# Designing a nanobody against the ribonuclease P protein

The target is the ribonuclease P protein component of a Flavobacteriales bacterium.

Target sequence: MSKHTFGKSHRLKSKKQIEWLFVEGNSFIEFPLRVVWLCTEATESSVQIAFSISKKSLPKAVHRNHVKRLLRDSYRRQNQALKSMVHEKGKQLQMMFIFLDKQLWKYHDLDNKISVTLKRLQEEL

Starting nanobody, numbered sequentially along the chain: QVQLQESGGGLVQPGGSLRLSCAASGFTSSDFLLRWYRQAPGEEREFVAFIDLILDITNYADSVKGRFTISRDNGKNTLYLQMNSLKPEDTAVYFCVAHDEDNNKSWGQGTQVTVSS

Here is the predicted structure of the unmutated complex.
């Protein structure tokens, strides 16, 4: 049994929030993922994430939705160490994971890449 | 590591135009988030414009929207800022900034823009 559910307060939804993320945020590539992220001081810690796949990468919506679901599921399973670190540091973290490849990936390979990406984020915090 | 050099600044009358250039050595297709900032005397640096080469989007500070245009020429490894309808409040040192794949920011040295009658 698992408490890896993704509540509505954990999603980055606001157009202005997303614009601010690109204006002020930091970015790195851990192919096939680009991560844009912003970490700020906060009285209540939070971690918010969005997943994006452009039509340039995957033209068909069914493929984009498939990859987005895989990324979301993998993140949900693996995010606890990152969330704990953000909480312990008294921070607020906003981020966007962007899929860059033009090919579908198997879940196992994406899952490994999410693991590496989350470890790298913790090193950047 | 990208190295950046701004040019194109100068003295111009209100209502005039300038085009700033930011030449990059080591600029590659993996340098994907490119920005212009400016800093007036005694002020903090403020955001002017960005272009994201992966998502193919641009954005501008409200104070320059409609007057400034950011662009890039991949063939010349050059980032541009076209500045039209210049006002005295646009007076500042303008900087270009690029992110590399390791999340290091590279800043240029800056170019002075002075808008004065």
């Amino acid at each position: 049994m698992s408490k890896h559910t993704f509540g509505k307060s954990h999603r980055l939804k606001s157009k202005k929030q997303i614009e601010w993320l690109f204006v002020e945020g930091n970015s790195f590539i851990e192919f096939p993922l680009r991560v844009v992220w912003l970490c700020t001081e906060a009285t209540e810690s939070s971690v918010q994430i969005a997943f994006s796949i452009s039509k340039k990468s995957l033209p068909k919506a069914v493929h984009r939705n498939h990859v987005k679901r895989l990324l979301r599921d993998s993140y949900r399973r693996q995010n606890q160490a990152l969330k704990s670190m953000v909480h312990e540091k008294g921070k607020q973290l906003q981020m966007m994971f962007i899929f860059l490849d033009k090919q579908l990936w198997k879940y196992h390979d994406l899952d490994n890449k999410i693991s590496v990406t989350l470890k790298r984020l913790q090193e950047e915090l | 590591q990208v190295q950046l050099q701004e040019s194109g600044g100068g003295l111009v009358q209100p209502g005039g135009s300038l085009r700033l250039s930011c030449a990059a050595s080591g600029f590659t297709s993996s340098d994907f988030l490119l920005r212009w900032y400016r800093q007036a005397p005694g002020e903090e640096r403020e955001f002017v414009a960005f272009i994201d080469l992966i998502l193919d989007i641009t954005n501008y500070a409200d104070s320059v929207k409609g007057r400034f245009t950011i662009s890039r020429d991949n063939g010349k490894n050059t980032l541009y800022l076209q500045m039209n309808s210049l006002k005295p409040e646009d007076t500042a040192v303008y900087f270009c900034v690029a992110h590399d794949e390791d999340n290091n920011k590279s800043w240029g040295q800056g170019t002075q823009v002075t808008v004065s009658s």

All structures and binding effects here are model predictions, and experiments might show something different.

## Across the three binding loops

Q: The binder's F32 rests against target I29 and R34, I57 has no steady partner, and the E101 backbone hydrogen-bonds to target R120. Is complex formation favoured or disfavoured by F32I+I57R+E101K?

A: Strongly favoured, by prediction, and this design becomes the baseline. I32 keeps the I29 contact, while R57 only grazes target F22. K101 packs against I29 and pairs backbones with it, as binder N103 now does with target S27. CDR3 may be zipping along the target's strand, but no single mutation can take the credit.

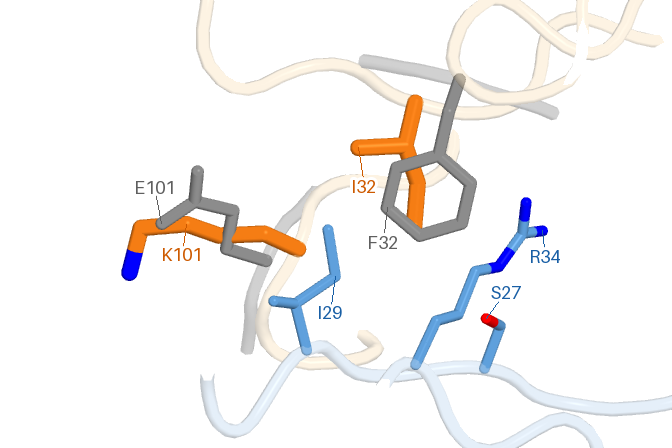
F32I and E101K near target S27, I29 and R34, with old side chains gray, new ones orange and target residues blue. Each close-up shows one of several predicted models, with close polar atoms joined by dashes; some don't hold up in repeat predictions, and the text doesn't count them.

Q: The binder's D31, in CDR1, has no lasting target contact. Should D31L go into the affinity-maturation round?

A: Yes; it is predicted to boost binding and joins the baseline. L31 has no steady partner either. Binder Y37 gains a hydrogen bond to the target's V23 backbone and I32 loses its packing on I29, but the contacts do not clearly explain the gain.

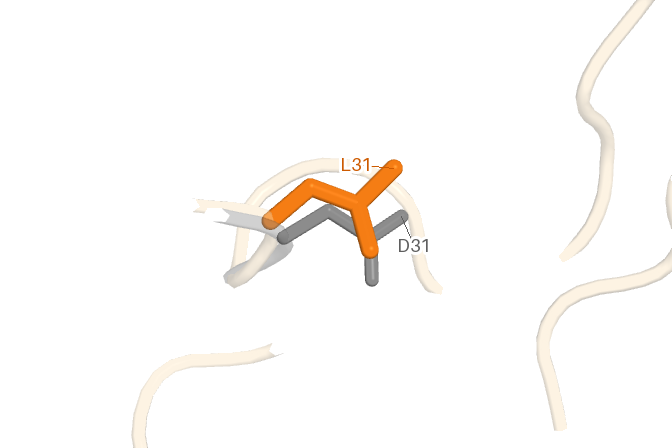
D31L, with no target residue close enough to draw.

Q: The binder's I32 skims target S27, I29 and R34, F50 lies against F22 and V23, and I54 against I29 and L100. Would swapping the baseline for I32L+F50L+I54R improve our hit?

A: No, it is a large predicted setback, with no reliable placement on the target. Shrinking F50 and bringing a positive charge near target R34 are both plausible causes.

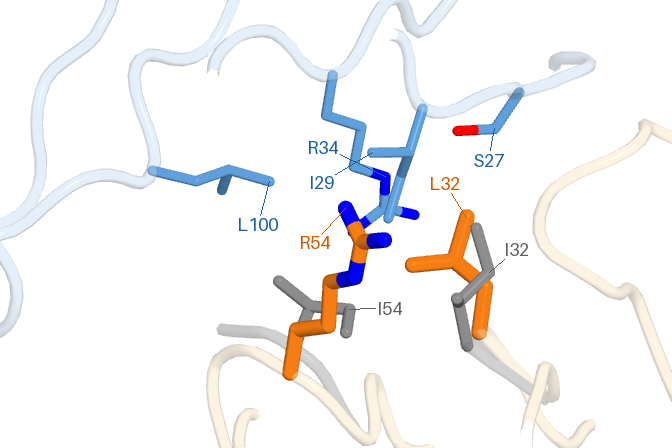
I54R and I32L overlaid on the baseline pose, near target I29, R34 and L100.

Q: In the binder's CDR2, D52 forms a salt bridge with target R34, I54 contacts I29 and L100, and D56 brushes K56. True or false: D52L+I54F+D56F would outperform the baseline.

A: False; it is expected to underperform badly, and no trustworthy complex emerges. Removing acids that face positive target residues may be costly, though the added bulk could also matter.

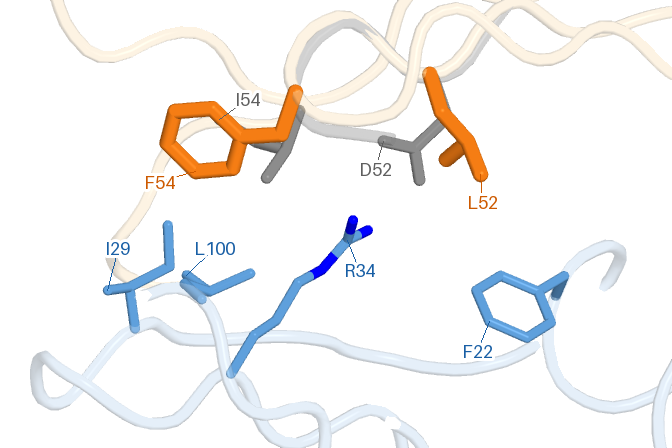
I54F and D52L overlaid on the baseline pose, near target F22, I29, R34 and L100.

Q: The binder's L55 sits against target F22 and I98, D56 brushes K56, and K101 pairs with I29. L55W+D56Q+K101M: keep or toss, binding-wise?

A: Toss; predicted binding worsens sharply, and the binder's position becomes uncertain. Tryptophan may be too big for leucine's place, but the mutations cannot be judged separately.

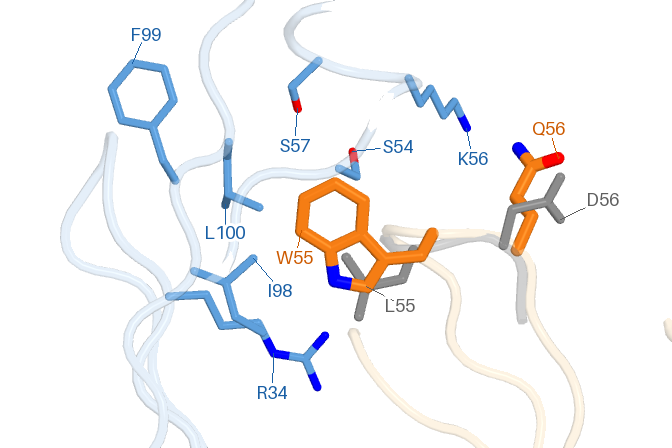
L55W and D56Q overlaid on the baseline pose, near target K56, I98 and L100.

Q: The binder's L31 and L34 have no steady partners, while K101 lies along target I29. Is complex formation favoured or disfavoured by L31F+L34M+K101D?

A: Disfavoured, in the model. D101 keeps the same I29 contacts, and F31 and M34 still find no partner. Binder I32 gains packing on I29 while I54 loses it, which leaves the cause unclear.

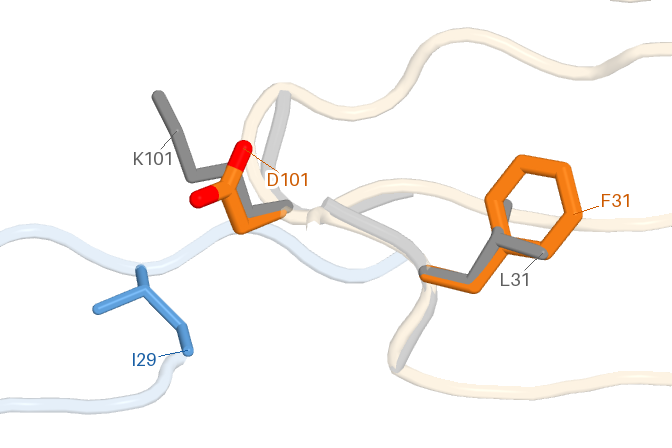
K101D and L31F, with target I29.

## CDR3 and its surroundings

Q: The binder's H99 leans on target N26 and hydrogen-bonds to the S27 backbone. Should H99N go into the affinity-maturation round?

A: Yes; computed binding improves, and this is the new baseline. N99 keeps the hydrogen bond and packs against S27. Binder I32 settles onto target S27 and I29, and I54 onto R34, although D102 gives up its salt bridge with target R120 and N103 loses some packing. The smaller amide may let the loops fit more snugly.

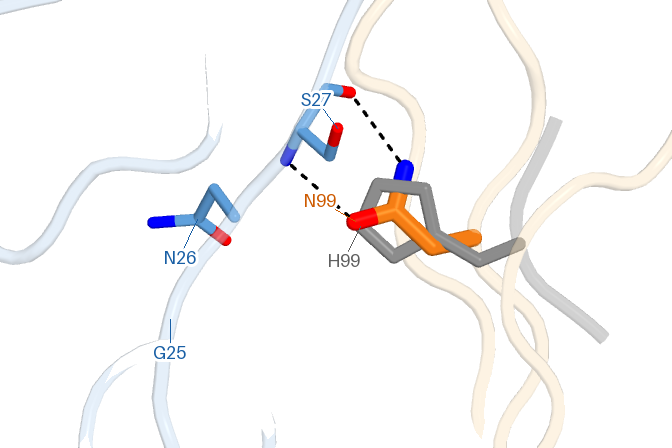
H99N beside target G25, N26 and S27.

Q: The binder's L55 contacts target F22 and I98, and D100 grazes S27. Its N103 pairs backbones with S27, rests on F28, and both packs against and hydrogen-bonds to W37 and E124. Would swapping the baseline for L55F+D100M+N103R improve our hit?

A: No, the model predicts a major setback. F55 trades F22 for L100, M100 still only grazes S27, and R103 merely skims S27 and R120. Losing the asparagine's network is a likely contributor, though not isolated here.

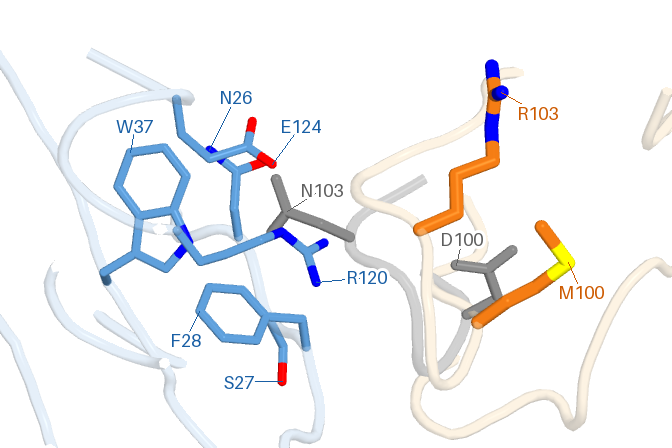
N103R and D100M near target S27, F28, W37, R120 and E124.

Q: Consider binder N103 alone, with its hydrogen bonds to target S27, W37 and E124. True or false: N103M would outperform the baseline.

A: False; it is predicted to underperform. Methionine packs against target N26, F28, W37 and E124, but those hydrogen bonds vanish. Filling the space seems a poor substitute for satisfying its polar groups.

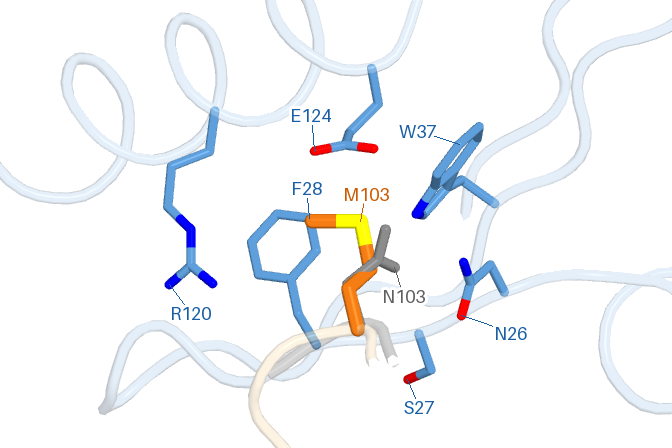
N103M among target N26, F28, W37 and E124.

## The two ends of CDR2

Q: The binder's N59 makes only glancing contact with target E19. N59K: keep or toss, binding-wise?

A: Either. Predicted binding is about the same, so the baseline stays. K59 does form a salt bridge with E19, but an exposed ion pair may gain little over contact with water.

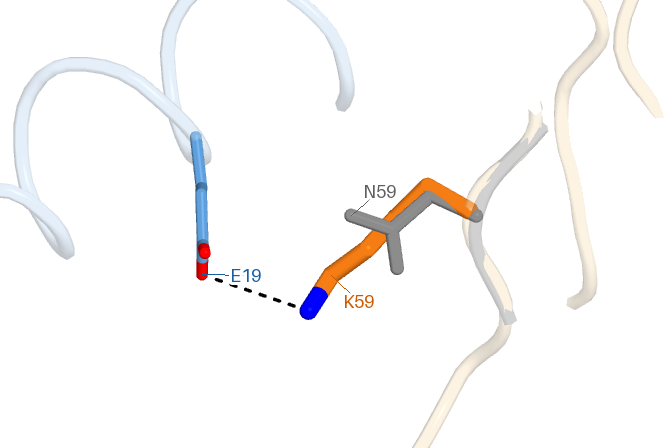
N59K beside target E19.

Q: The binder's D52 pairs its charge with target R34. Is complex formation favoured or disfavoured by D52F?

A: Heavily disfavoured, by prediction, with no dependable binding arrangement. The ring cannot replace the salt bridge and may also crowd the site.

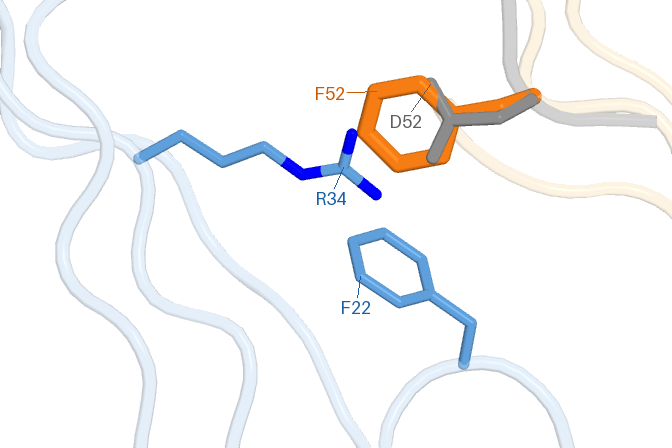
D52F overlaid on the baseline pose, near target F22 and R34.

Q: Leucine is closer in size to the aspartate that binds target R34. Should binder mutation D52L go into the affinity-maturation round?

A: No; it is expected to undermine binding severely, again without a reliable complex. Since both hydrophobic replacements fare so poorly, the missing charge is a likelier cause than bulk. This mutation could by itself account for the result of D52L+I54F+D56F.

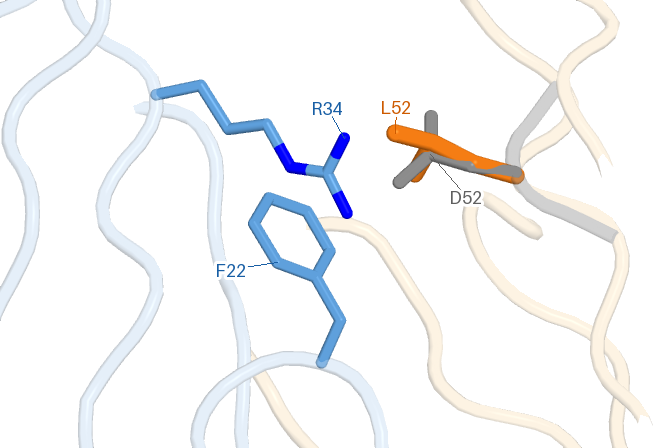
D52L overlaid on the baseline pose, near target F22 and R34.

## Along the target's strands

Q: The binder's N103 hydrogen-bonds to target S27, W37 and E124. Would swapping the baseline for the similarly shaped N103L improve our hit?

A: No, it is a steep predicted setback. Leucine still packs against F28, W37 and E124 but makes no hydrogen bonds, and binder N99 loses its hold on S27. As with methionine and arginine, the amide's particular bonding pattern appears hard to replace.

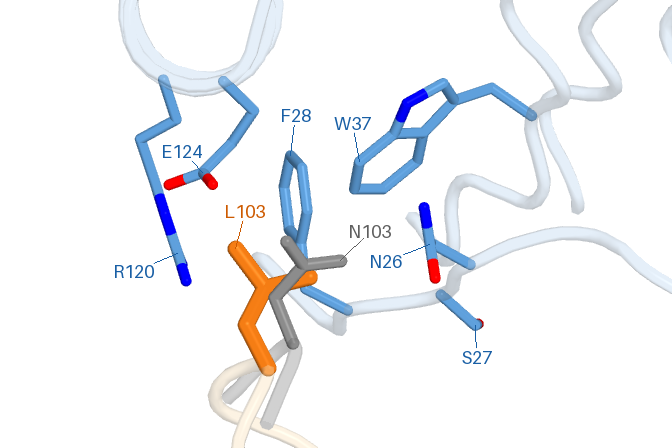
N103L among target S27, F28, W37 and E124.

Q: The binder's F50 covers target F22 and V23, D100 grazes S27, and the D102 backbone bonds to R120. True or false: F50M+D100S+D102Y would outperform the baseline.

A: False; modelled binding is far weaker. M50 reaches only V23, S100 remains marginal, and Y102 just brushes F28 and R120. Binder N103 also loses its hydrogen bond to target W37. Thinner hydrophobic cover and a disturbed CDR3 may share the blame.

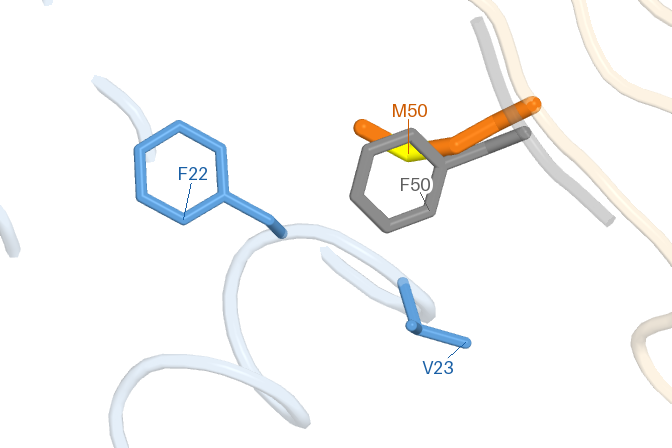
F50M beside target F22 and V23.

Q: The binder's I54 nestles against target I29 and R34. I54K: keep or toss, binding-wise?

A: Toss; predicted binding falls a long way. K54 retains only I29, and binder I32 slips off target S27 and I29. A positive charge beside R34 is probably unwelcome, which would also fit the earlier design containing I54R.

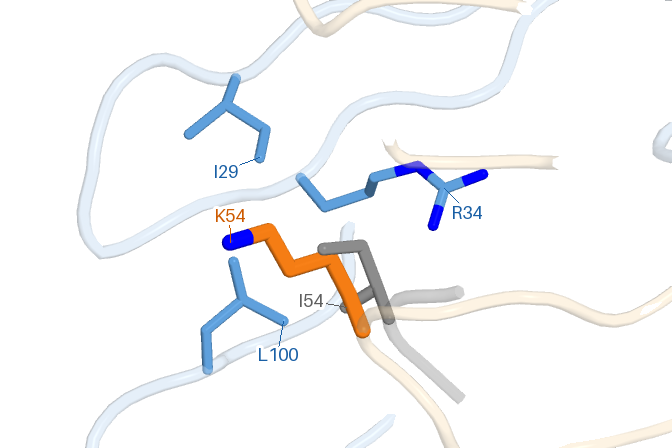
I54K near target I29, R34 and L100.

## Around target F22 and V23

Q: The binder's R35 hydrogen-bonds to the backbone of target F22, V23 and G25, and packs against V23. Is complex formation favoured or disfavoured by R35I?

A: Disfavoured, according to the prediction. I35 hardly reaches F22 and V23, and new contacts elsewhere, including a salt bridge from binder D62 to target K16, do not compensate. Arginine probably caps the carbonyls at the end of this target helix, which isoleucine cannot do.

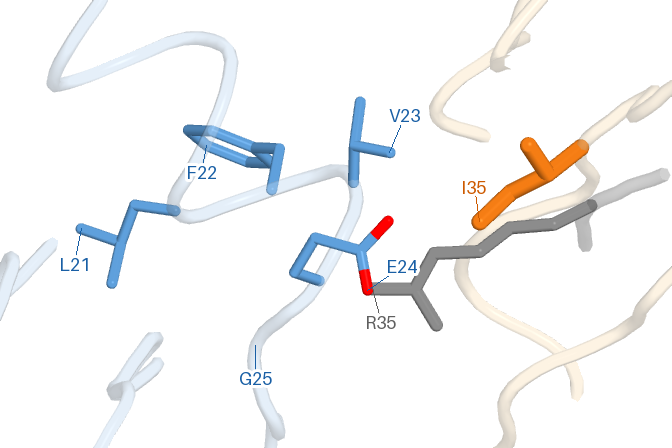
R35I beside target F22, V23 and G25.

Q: The binder's R57 has no stable partner in the baseline. Should R57F go into the affinity-maturation round?

A: No; it is predicted to weaken binding. F57 does pack against target F22, but binder I54 loses its packing on target R34, and CDR3 contacts rearrange. The new aromatic contact may come at the expense of the wider fit.

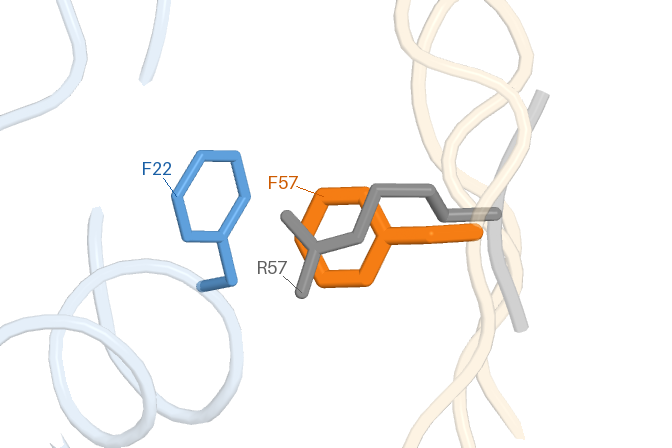
R57F beside target F22.

Q: The binder's L55 spans target F22 and I98. Would swapping the baseline for L55V improve our hit?

A: No, it is a computed setback. V55 keeps I98 but loses F22, probably because it is too short. The designs with phenylalanine or tryptophan here also fared poorly, albeit alongside other mutations, so leucine may be the best-sized option tried.

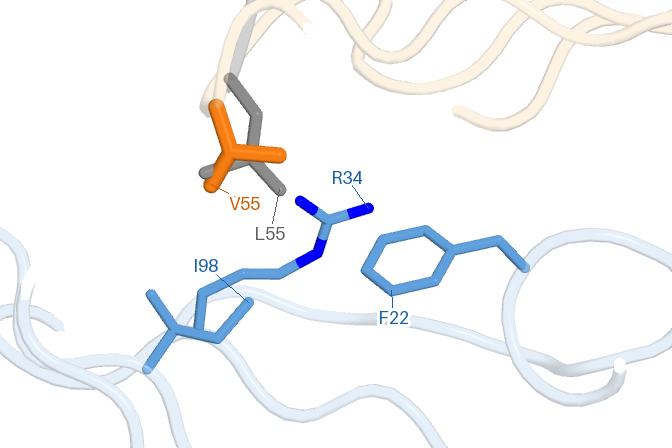
L55V near target F22, R34 and I98.

## What this target wants

The best design carries D31L+F32I+I57R+H99N+E101K. It is predicted to bind far better than the start, with a confidently modelled interface.

Final sequence: QVQLQESGGGLVQPGGSLRLSCAASGFTSSLILLRWYRQAPGEEREFVAFIDLILDRTNYADSVKGRFTISRDNGKNTLYLQMNSLKPEDTAVYFCVANDKDNNKSWGQGTQVTVSS

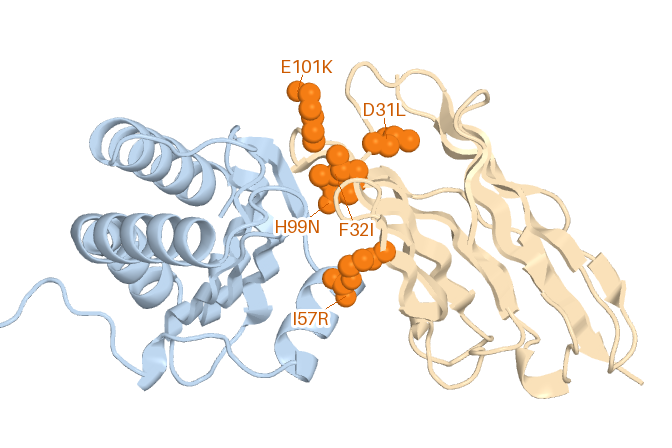
The final complex, with the target pale blue, the binder pale orange and side chains that differ from the start as orange spheres.

The predictions favour a binder with well-placed polar anchors: aspartate at 52 for target R34, arginine at 35 for the backbone around V23, and asparagine at 103 for W37 and E124. They also favour asparagine over histidine at 99, within a CDR3 whose backbone pairs with target S27 and I29.

Around those anchors, the preferred packing comes from binder L55 on target F22 and I98, I54 on I29 and R34, and probably F50 on F22 and V23. Binder L31 helps for unclear reasons, while I32, R57 and K101 were introduced only as a group.

The predictions argue against making the polar anchors hydrophobic, putting a positive charge at binder position 54, or shortening L55. They also caution against valuing a new contact for its own sake, since neither the salt bridge from binder K59 nor the ring packing from F57 improves modelled binding.